User: The target is a DUF11 domain-containing protein from a Gemmatimonadota bacterium: MNWSSGSPTFVVELNGTTAGSGYDQLSVTGTVNLSGAALTGTMGFSPPTGTTFTIINNDGADAIVGTFAGLPEGSTVVLSGQSLTISYVGGTGNDVVLGAARPNLALSNNVAPAGISPPGTDLTYTVTITNNGSDNATSIVVVDTLAPTVQFKMGSVANTLPPGVSVVVAYSNDGGSTWTYVPVSSACSAPAGYDRCVNRVRWTFQNPVSATAPNNTATLRLIAQIR

The starting minibinder is: DEMEELIKEYVEETKIDEVKGMSEEELEDFAEYLVNQVMAQFQDIEVFYEGEEVKIGDYFKNIYKKLLKLALKLLREKIKK

Here is the predicted structure of the unmutated complex.
């Protein structure tokens, strides 16, 4: 198949997850040369997480030659207001695939210093969320449940957030049943500067976290002392 | 689980001379120290976004007494050797 002549348009209708009956698919046994042909189409449903649409099924061993106009590998195409990621190396490595854009938050954590520390040592607890998806993540809430063997350090919440992102921090002393607790120095028999009554900390994100590096990562920190 | 494995590692790394002469009260205090060290290394984290949930943990429900019992058992076994 060769679209290098003129300015052809490839039009797809994506109305379900089954190739042919649900969405348009072109099967090719020869050479596929896109050479800047236009891609357009419609999306008539909300695809499930991780949905892919193999719009060109290249059964040969040859790579796809060229790309659709304005759509390099890994770029975004918008159909009916829904963002899709395009790949020319899908399937067995030579199919054209559209993937539904969506957020995908990866979570990691760290406690420093690691290992054994004397009682009374401050530990830094770090939570990192990273949007490895293809769309903004919205309505983000992070809850950290403190070990019962540590005590929260007053004023220690420190965040590193992408530009334009803010959070509201709240505390619980009742396992997350309520979030109106205000930390108090020496509460629940803690040393001065610490609160032993705090058992959960909540960050409520006020803005989306982008999927675009380097603004796709948020770091949330607090300090708690080993009792 | 991960906490239990860390307790086993800390007990294995404890020198017998450090614990052999301890009273029962001292041994219980040392077991509490090990449990506190282990639990402080973990976080239970829940993240919610757009109806999805991602989490690390669920470690802390009713686990303290279980870990303390395990630590004491392992320390007592170590002393008998």
């Amino acid at each position: 198949m060769n679209w290098s002549s003129g300015s052809p348009t490839f039009v797809v209708e994506l109305n379900g997850t089954t190739a042919g009956s649900g969405y348009d698919q072109l099967s090719v046994t020869g050479t596929v040369n896109l050479s800047g042909a236009a891609l357009t189409g419609t999306m008539g449903f909300s695809p499930p997480t991780g949905t892919t649409f193999t719009i060109i099924n290249n059964d040969g061993a040859d790579a796809i030659v060229g790309t659709f106009a304005g759509l390099p590998e890994g770029s975004t195409v918008v159909l009916s207001g829904q963002s899709l990621t395009i790949s020319y190396v899908g399937g067995t490595g030579n199919d054209v695939v559209l993937g539904a854009a969506r957020p995908n938050l990866a979570l990691s954590n760290n406690v420093a210093p690691a290992g054994i520390s004397p009682p009374g040592t401050d530990l830094t607890y770090t939570v990192t969320i990273t949007n490895n998806g293809s769309d903004n993540a919205t309505s983000i809430v992070v809850v950290d449940t403190l070990a019962p063997t540590v005590q929260f350090k007053m004023g220690s919440v420190a965040n590193t957030l992408p530009p334009g992102v803010s959070v509201v921090v709240a505390y619980s002393n009742d396992g997350g049943s309520t979030w109106t607790y205000v930390p108090v120095s020496s509460a629940c028999s803690a040393p001065a500067g610490y609160d032993r009554c705090v058992n959960r900390v909540r960050w409520t994100f006020q803005n989306p976290v982008s999927a675009t590096a380097p603004n796709n990562t948020a770091t949330l920190r607090l300090i708690a002392q080993i009792r | 689980d991960e906490m239990e494995e860390l307790i086993k590692e800390y007990v294995e790394e404890t020198k017998i001379d450090e614990v052999k002469g301890m009273s029962e009260e001292e041994l219980e205090d040392f077991a509490e120290y090990l449990v506190n060290q282990v639990m402080a290394q973990f976080q239970d984290i829940e993240v919610f976004y757009e109806g999805e949930e991602v989490k690390i943990g669920d470690y802390f429900k009713n686990i303290y007494k279980k870990l303390l019992k395990l630590a004491l058992k392992l320390l007592r076994e170590k002393i008998k050797k």

How does it sit?

Advisor: The structures and binding changes here all come from computation, not measurement. Binder strand 1 pairs with the target's backbone at V141, V143 and T145, and ends with Y49 against target P103 to L105 and I140. Binder helix 2 lies along target G115 to P119, while binder F60 rests on target T145 to P148.

User: What does Q37->N + V47->A do to the binder?

Advisor: The mutant is predicted to bind more tightly and becomes the incumbent. In helix 2, the shorter N37 still touches target I116 and hydrogen-bonds to the S117 backbone. In strand 1, A47 keeps target L107 but leaves V142. Binder I45 loses target L107 and binder E46 its salt bridge to R200, though both reappear in later models. These contacts don't explain the gain.

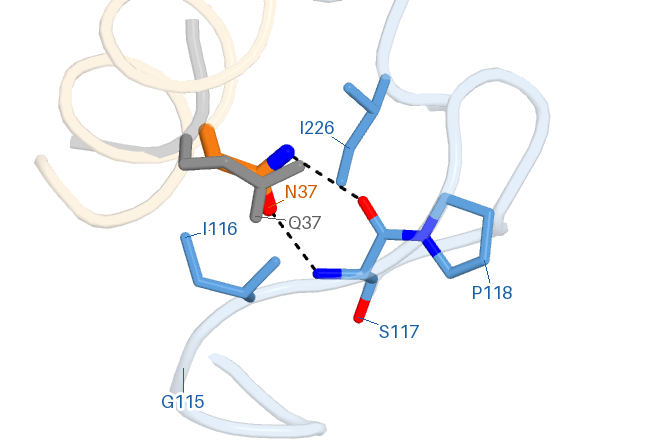
Q37->N beside target I116 and S117, with the old side chain gray, the new one orange and the target blue. These views use one predicted model apiece and draw its polar contacts as dashes; the text follows the consensus of the predictions, so the two can differ.

User: And F48->S + I56->L + I63->A on top of that?

Advisor: Predicted binding is tighter, so these mutations carry forward too. S48 keeps the backbone pairing with target V141, which needs no aromatic ring. L56, in strand 2, covers target L107 to N109 as isoleucine does, and position 63 in helix 3 stays off the target. With contacts unchanged, the cause is unclear.

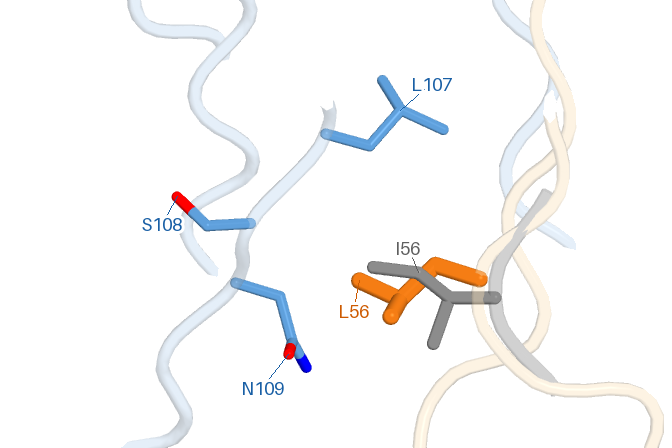
I56->L beside target L107, S108 and N109.

User: What about Q41->Y + S48->R + Y49->S?

Advisor: It is predicted to bind far more weakly than the incumbent. Y41 reaches beyond target G115 to V111 and L123, and R48 adds contact with V141. But S49 gives up target P103, N104, I140 and the hydrogen bond to L105's backbone. Binder E52 moves in there, yet probably cannot replace the ring.

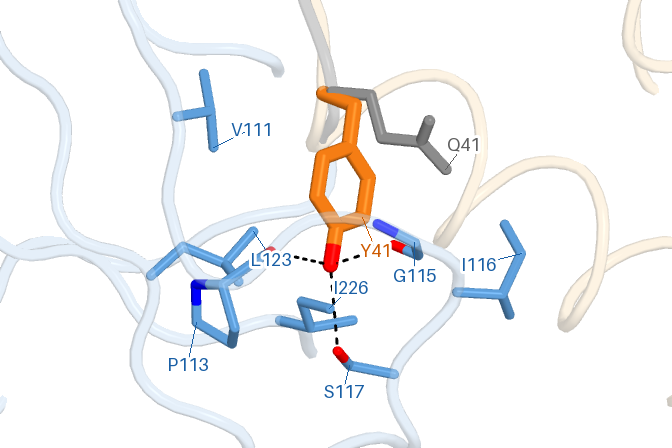
Q41->Y among target V111, P113, G115 and L123.

User: E13->Q + Y33->F + K81->Q?

Advisor: Predicted binding is about the same, so the incumbent stays. F33, in helix 2, lies on target I116 and P119 just as tyrosine does, suggesting the hydroxyl is dispensable. Positions 13 and 81 make no lasting target contact.

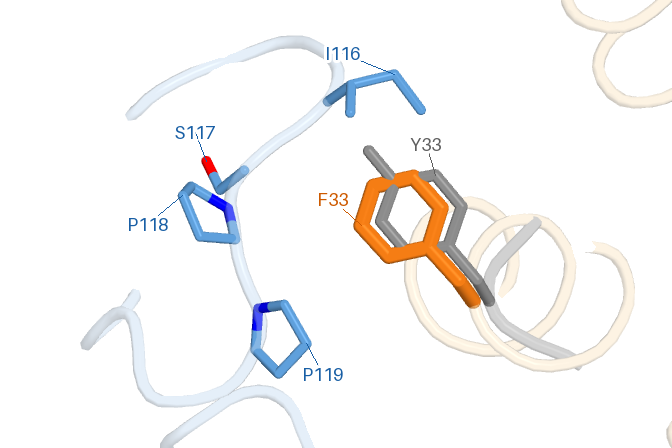
Y33->F beside target I116 and P119.

User: How does E9->K + D17->E + Y59->K fare?

Advisor: No real change is predicted. These helix 1 and loop positions are off the interface, which may be why even a charge reversal is tolerated.

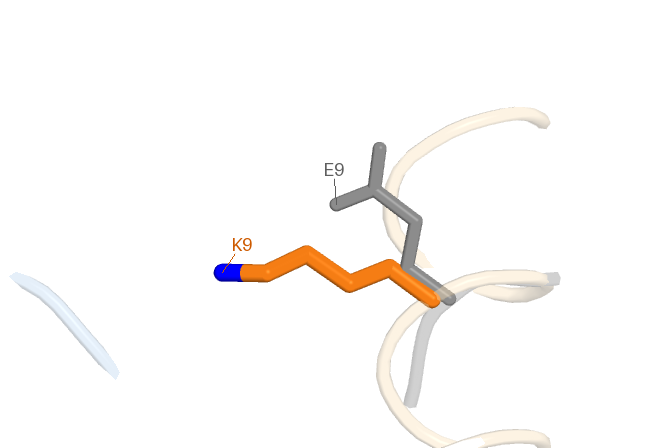
E9->K, with no target residue near enough to draw.

User: What happens with N37->E + Q41->F in helix 2?

Advisor: This mutant is predicted to bind more weakly. E37 only grazes the target and loses the hydrogen bond to S117's backbone. F41 touches target V111 and A114 to I116, but its ring cannot make glutamine's hydrogen bond to G115. The added nonpolar contact apparently doesn't repay those losses.

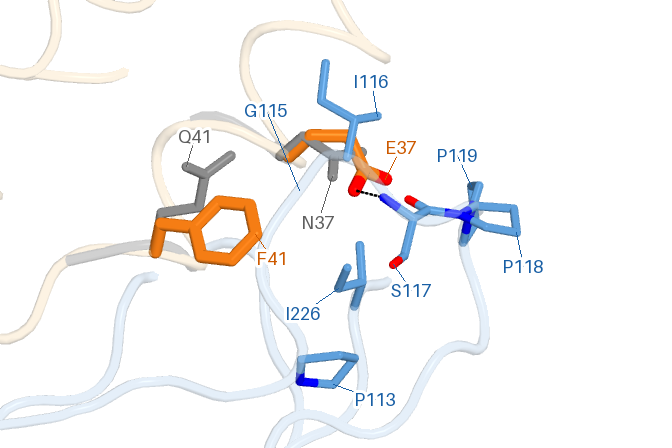
N37->E + Q41->F along target G115, I116 and S117.

User: And I16->K + E53->V?

Advisor: Binding is predicted to stay level. Neither loop position 16 nor strand 2 position 53 engages the target, before or after.

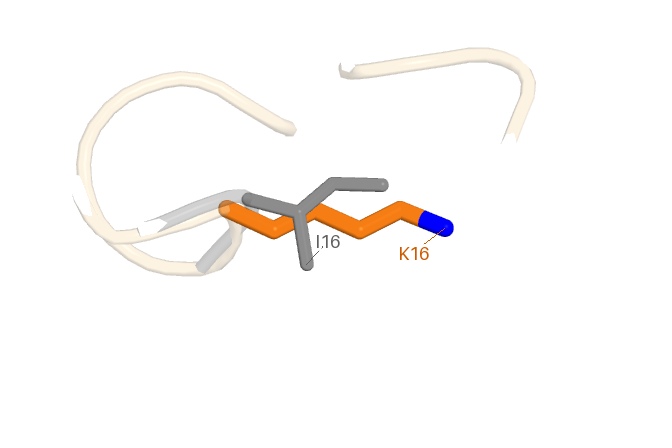
I16->K, with no target residue in range.

User: What of N37->D + I45->M + Y49->L?

Advisor: Much weaker binding is predicted. D37 keeps asparagine's contacts, so strand 1 is the likelier cause. M45 retains target V127 but trades L107 and N109 for D144. L49 loses target N104, I140 and the hydrogen bond to L105, having no hydroxyl to offer. Binder L56 also comes off target L107.

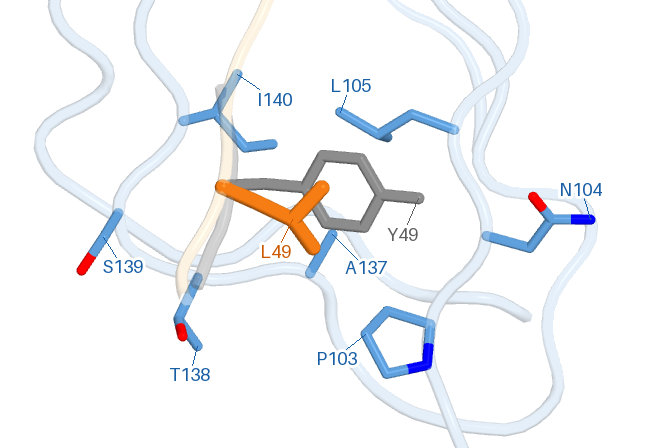
Y49->L among target P103, L105, A137 and T138.

User: E50->D + E52->R + K55->G, around the turn between the strands?

Advisor: The mutant is predicted to bind more weakly. D50 keeps the hydrogen bonds to target T138 and adds P103 and A137, while R52 merely brushes target T49. The contacts don't account for the drop, though a flexible glycine might loosen strand 2.

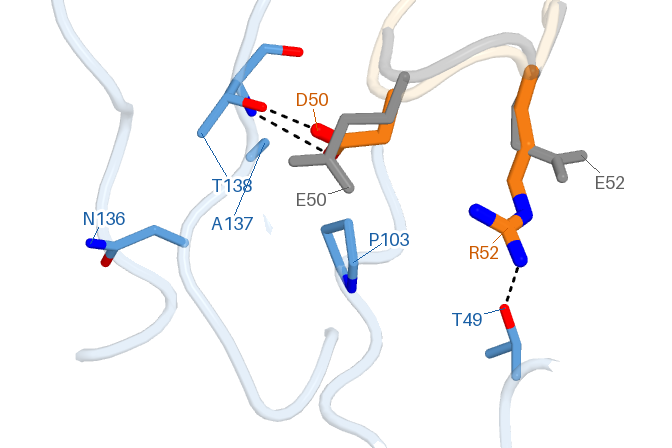
E50->D + E52->R with target T49, P103, A137 and T138.

User: D29->E + K65->D?

Advisor: Predicted binding hardly moves. These positions, in helices 2 and 3, have no steady partner on the target.

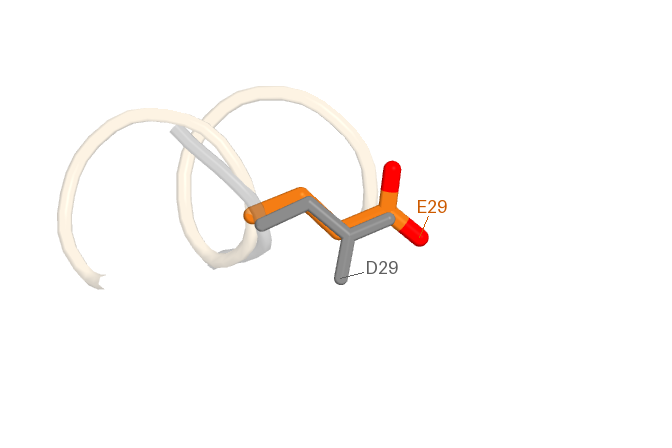
D29->E, with no target residue close enough to show.

User: What does A47->M + Y49->S + F60->W give?

Advisor: It is predicted to bind more weakly. M47 reaches target L105, I129 and V142, and W60 keeps phenylalanine's footprint while hydrogen-bonding to T145's backbone. S49, however, leaves tyrosine's patch for a hydrogen bond to target T138. Losing that ring is again a plausible cost, and it obscures whether the other mutations help.

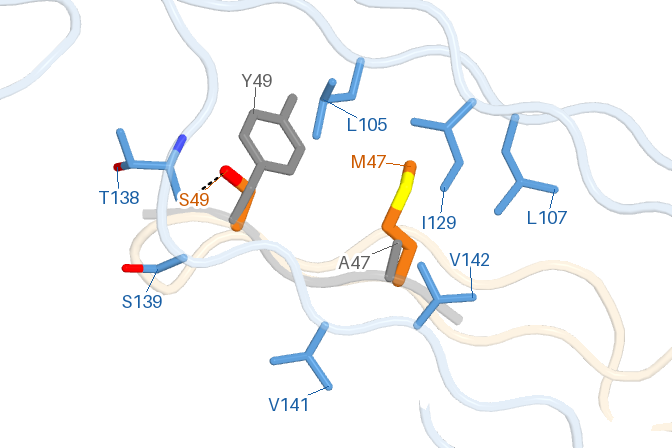
A47->M + Y49->S near target L105, L107, I129, T138 and V142.

User: What if E53->V + Y59->K are paired?

Advisor: The prediction is essentially unchanged, and neither residue settles against the target. Binder D44 picks up side-on contact with target T145, to no evident benefit.

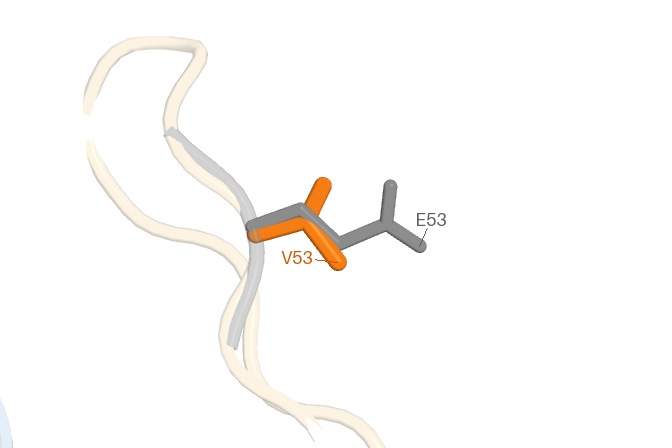
E53->V, with no target residue nearby to draw.

User: And Y10->F + N37->Q + S48->V?

Advisor: Weaker binding is predicted. F10, in helix 1, still meets target I116, and V48 still pairs with V141. Q37 keeps the S117 hydrogen bond and adds target I226, but binder Y33 loses I116. Asparagine's shorter reach may seat the helix better, although no mutant tests that alone.

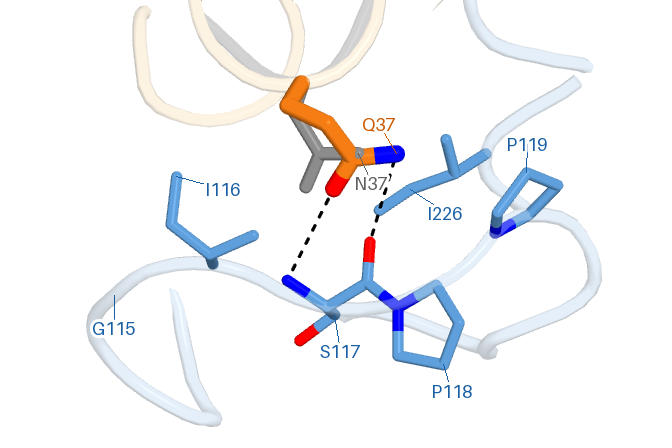
N37->Q beside target I116, S117 and I226.

User: How about N36->Y + I45->F?

Advisor: The pair is predicted to bind more weakly. Y36, in helix 2, keeps target T149 and adds R227, while binder Y64 loses T149. F45, like methionine, leaves target L107 and N109, and binder L56 again loses L107. Compact, branched isoleucine seems to fit this hydrophobic spot better.

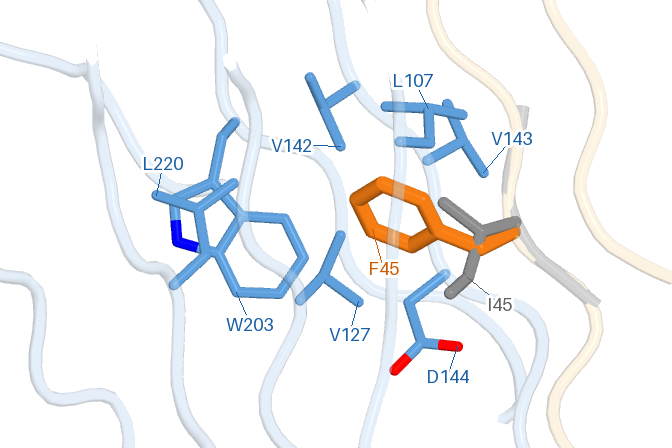
I45->F among target L107, V127, V142 and D144.

User: Y33->R + Q41->A + F60->A?

Advisor: This one is predicted to bind far more weakly. R33 loses target I116 and scarcely reaches P119, A41 loses G115, and A60 leaves the target's T145 to P148 stretch entirely. Binder Q43 also lets go of target N109 and V111. Several supports vanish together, so the blame can't be divided.

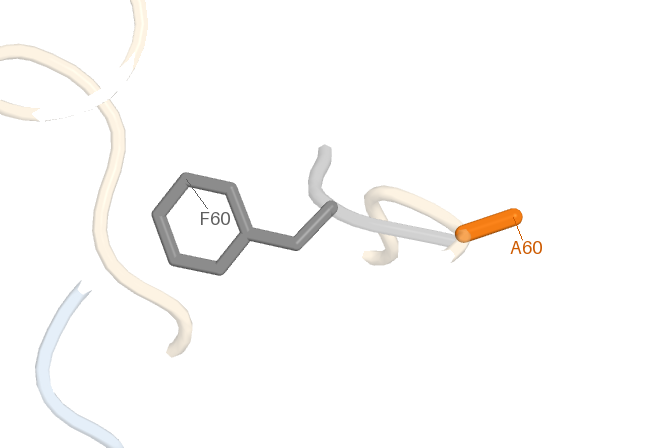
F60->A, with the old binder laid onto the new pose and no target residue near enough to draw.

User: What about F42->E + D44->L + E46->Y?

Advisor: Predicted binding is weaker. The backbone pairing with target T145 and V143 survives, but uncharged Y46 cannot form the salt bridge to target R200. E42 loses a faint touch on target Y125, and binder Q41 shifts from target G115 toward P113. Either the lost charge pair or that shift could matter.

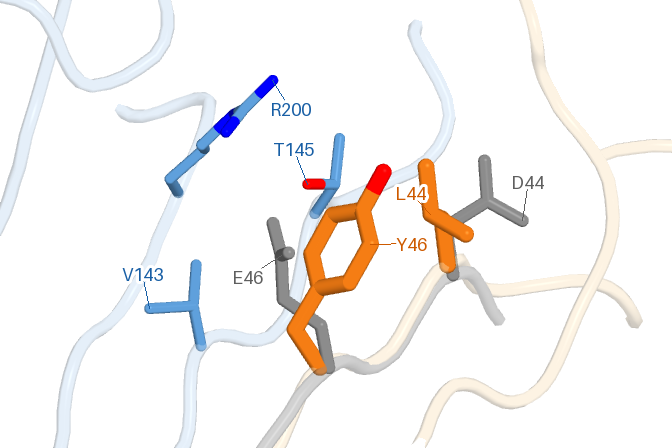
D44->L + E46->Y beside target V143, T145 and R200.

User: And S48->N + F60->V?

Advisor: It is predicted to bind more weakly. N48 preserves the pairing with target V141, whereas V60 touches only A147, losing T145, L146 and P148. Valine is probably too small to span that surface.

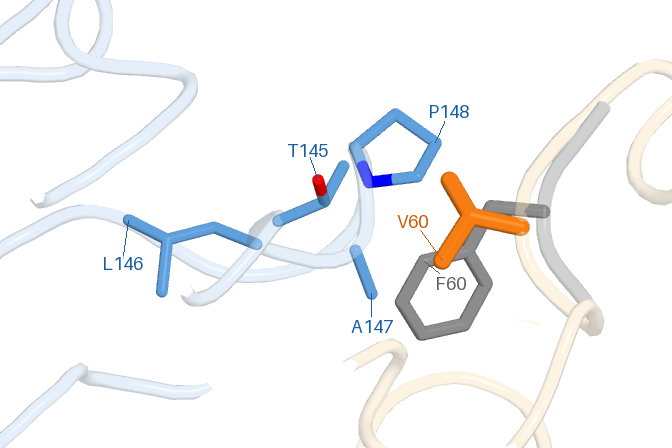
F60->V beside target T145 to P148.

User: Which design comes out best, and what does this target want?

Advisor: The best carries Q37->N + V47->A + F48->S + I56->L + I63->A. It is predicted to bind far more tightly than the start, with a confidently modelled interface: DEMEELIKEYVEETKIDEVKGMSEEELEDFAEYLVNNVMAQFQDIEASYEGEEVKLGDYFKNAYKKLLKLALKLLREKIKK

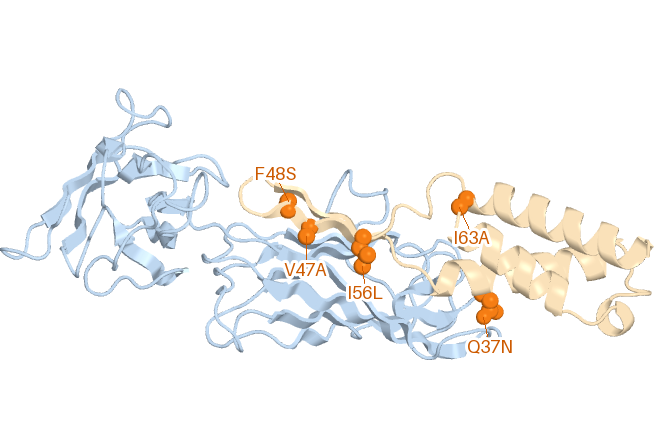
The final complex, with the target pale blue, the binder pale orange and side chains that differ from the start as orange spheres.

Since mutations come in groups, each position's preference is an inference. The predictions favor a strand paired with target V141 to T145, carrying isoleucine at 45 against target L107 and V127, glutamate at 46 facing R200, and tyrosine at 49 over P103 to L105. Small residues suffice at binder 47 and 48, with leucine at 56 also covering target L107.

Around the strand, they favor aromatic rings at binder 33, on target I116 and P119, and at 60, on T145 to P148. Amides suit the exposed backbone of the target's loop: binder N37 at S117 and Q41 at G115. Binder Q43 and E50, the latter's replacement tested only in company, supply hydrogen bonds to target N109 and D144, and to T138, respectively.

The predictions argue against shrinking binder 49 or 60, enlarging 45, or trading the amides' hydrogen bonds for bulk. Changing charges away from the interface is expected to gain little.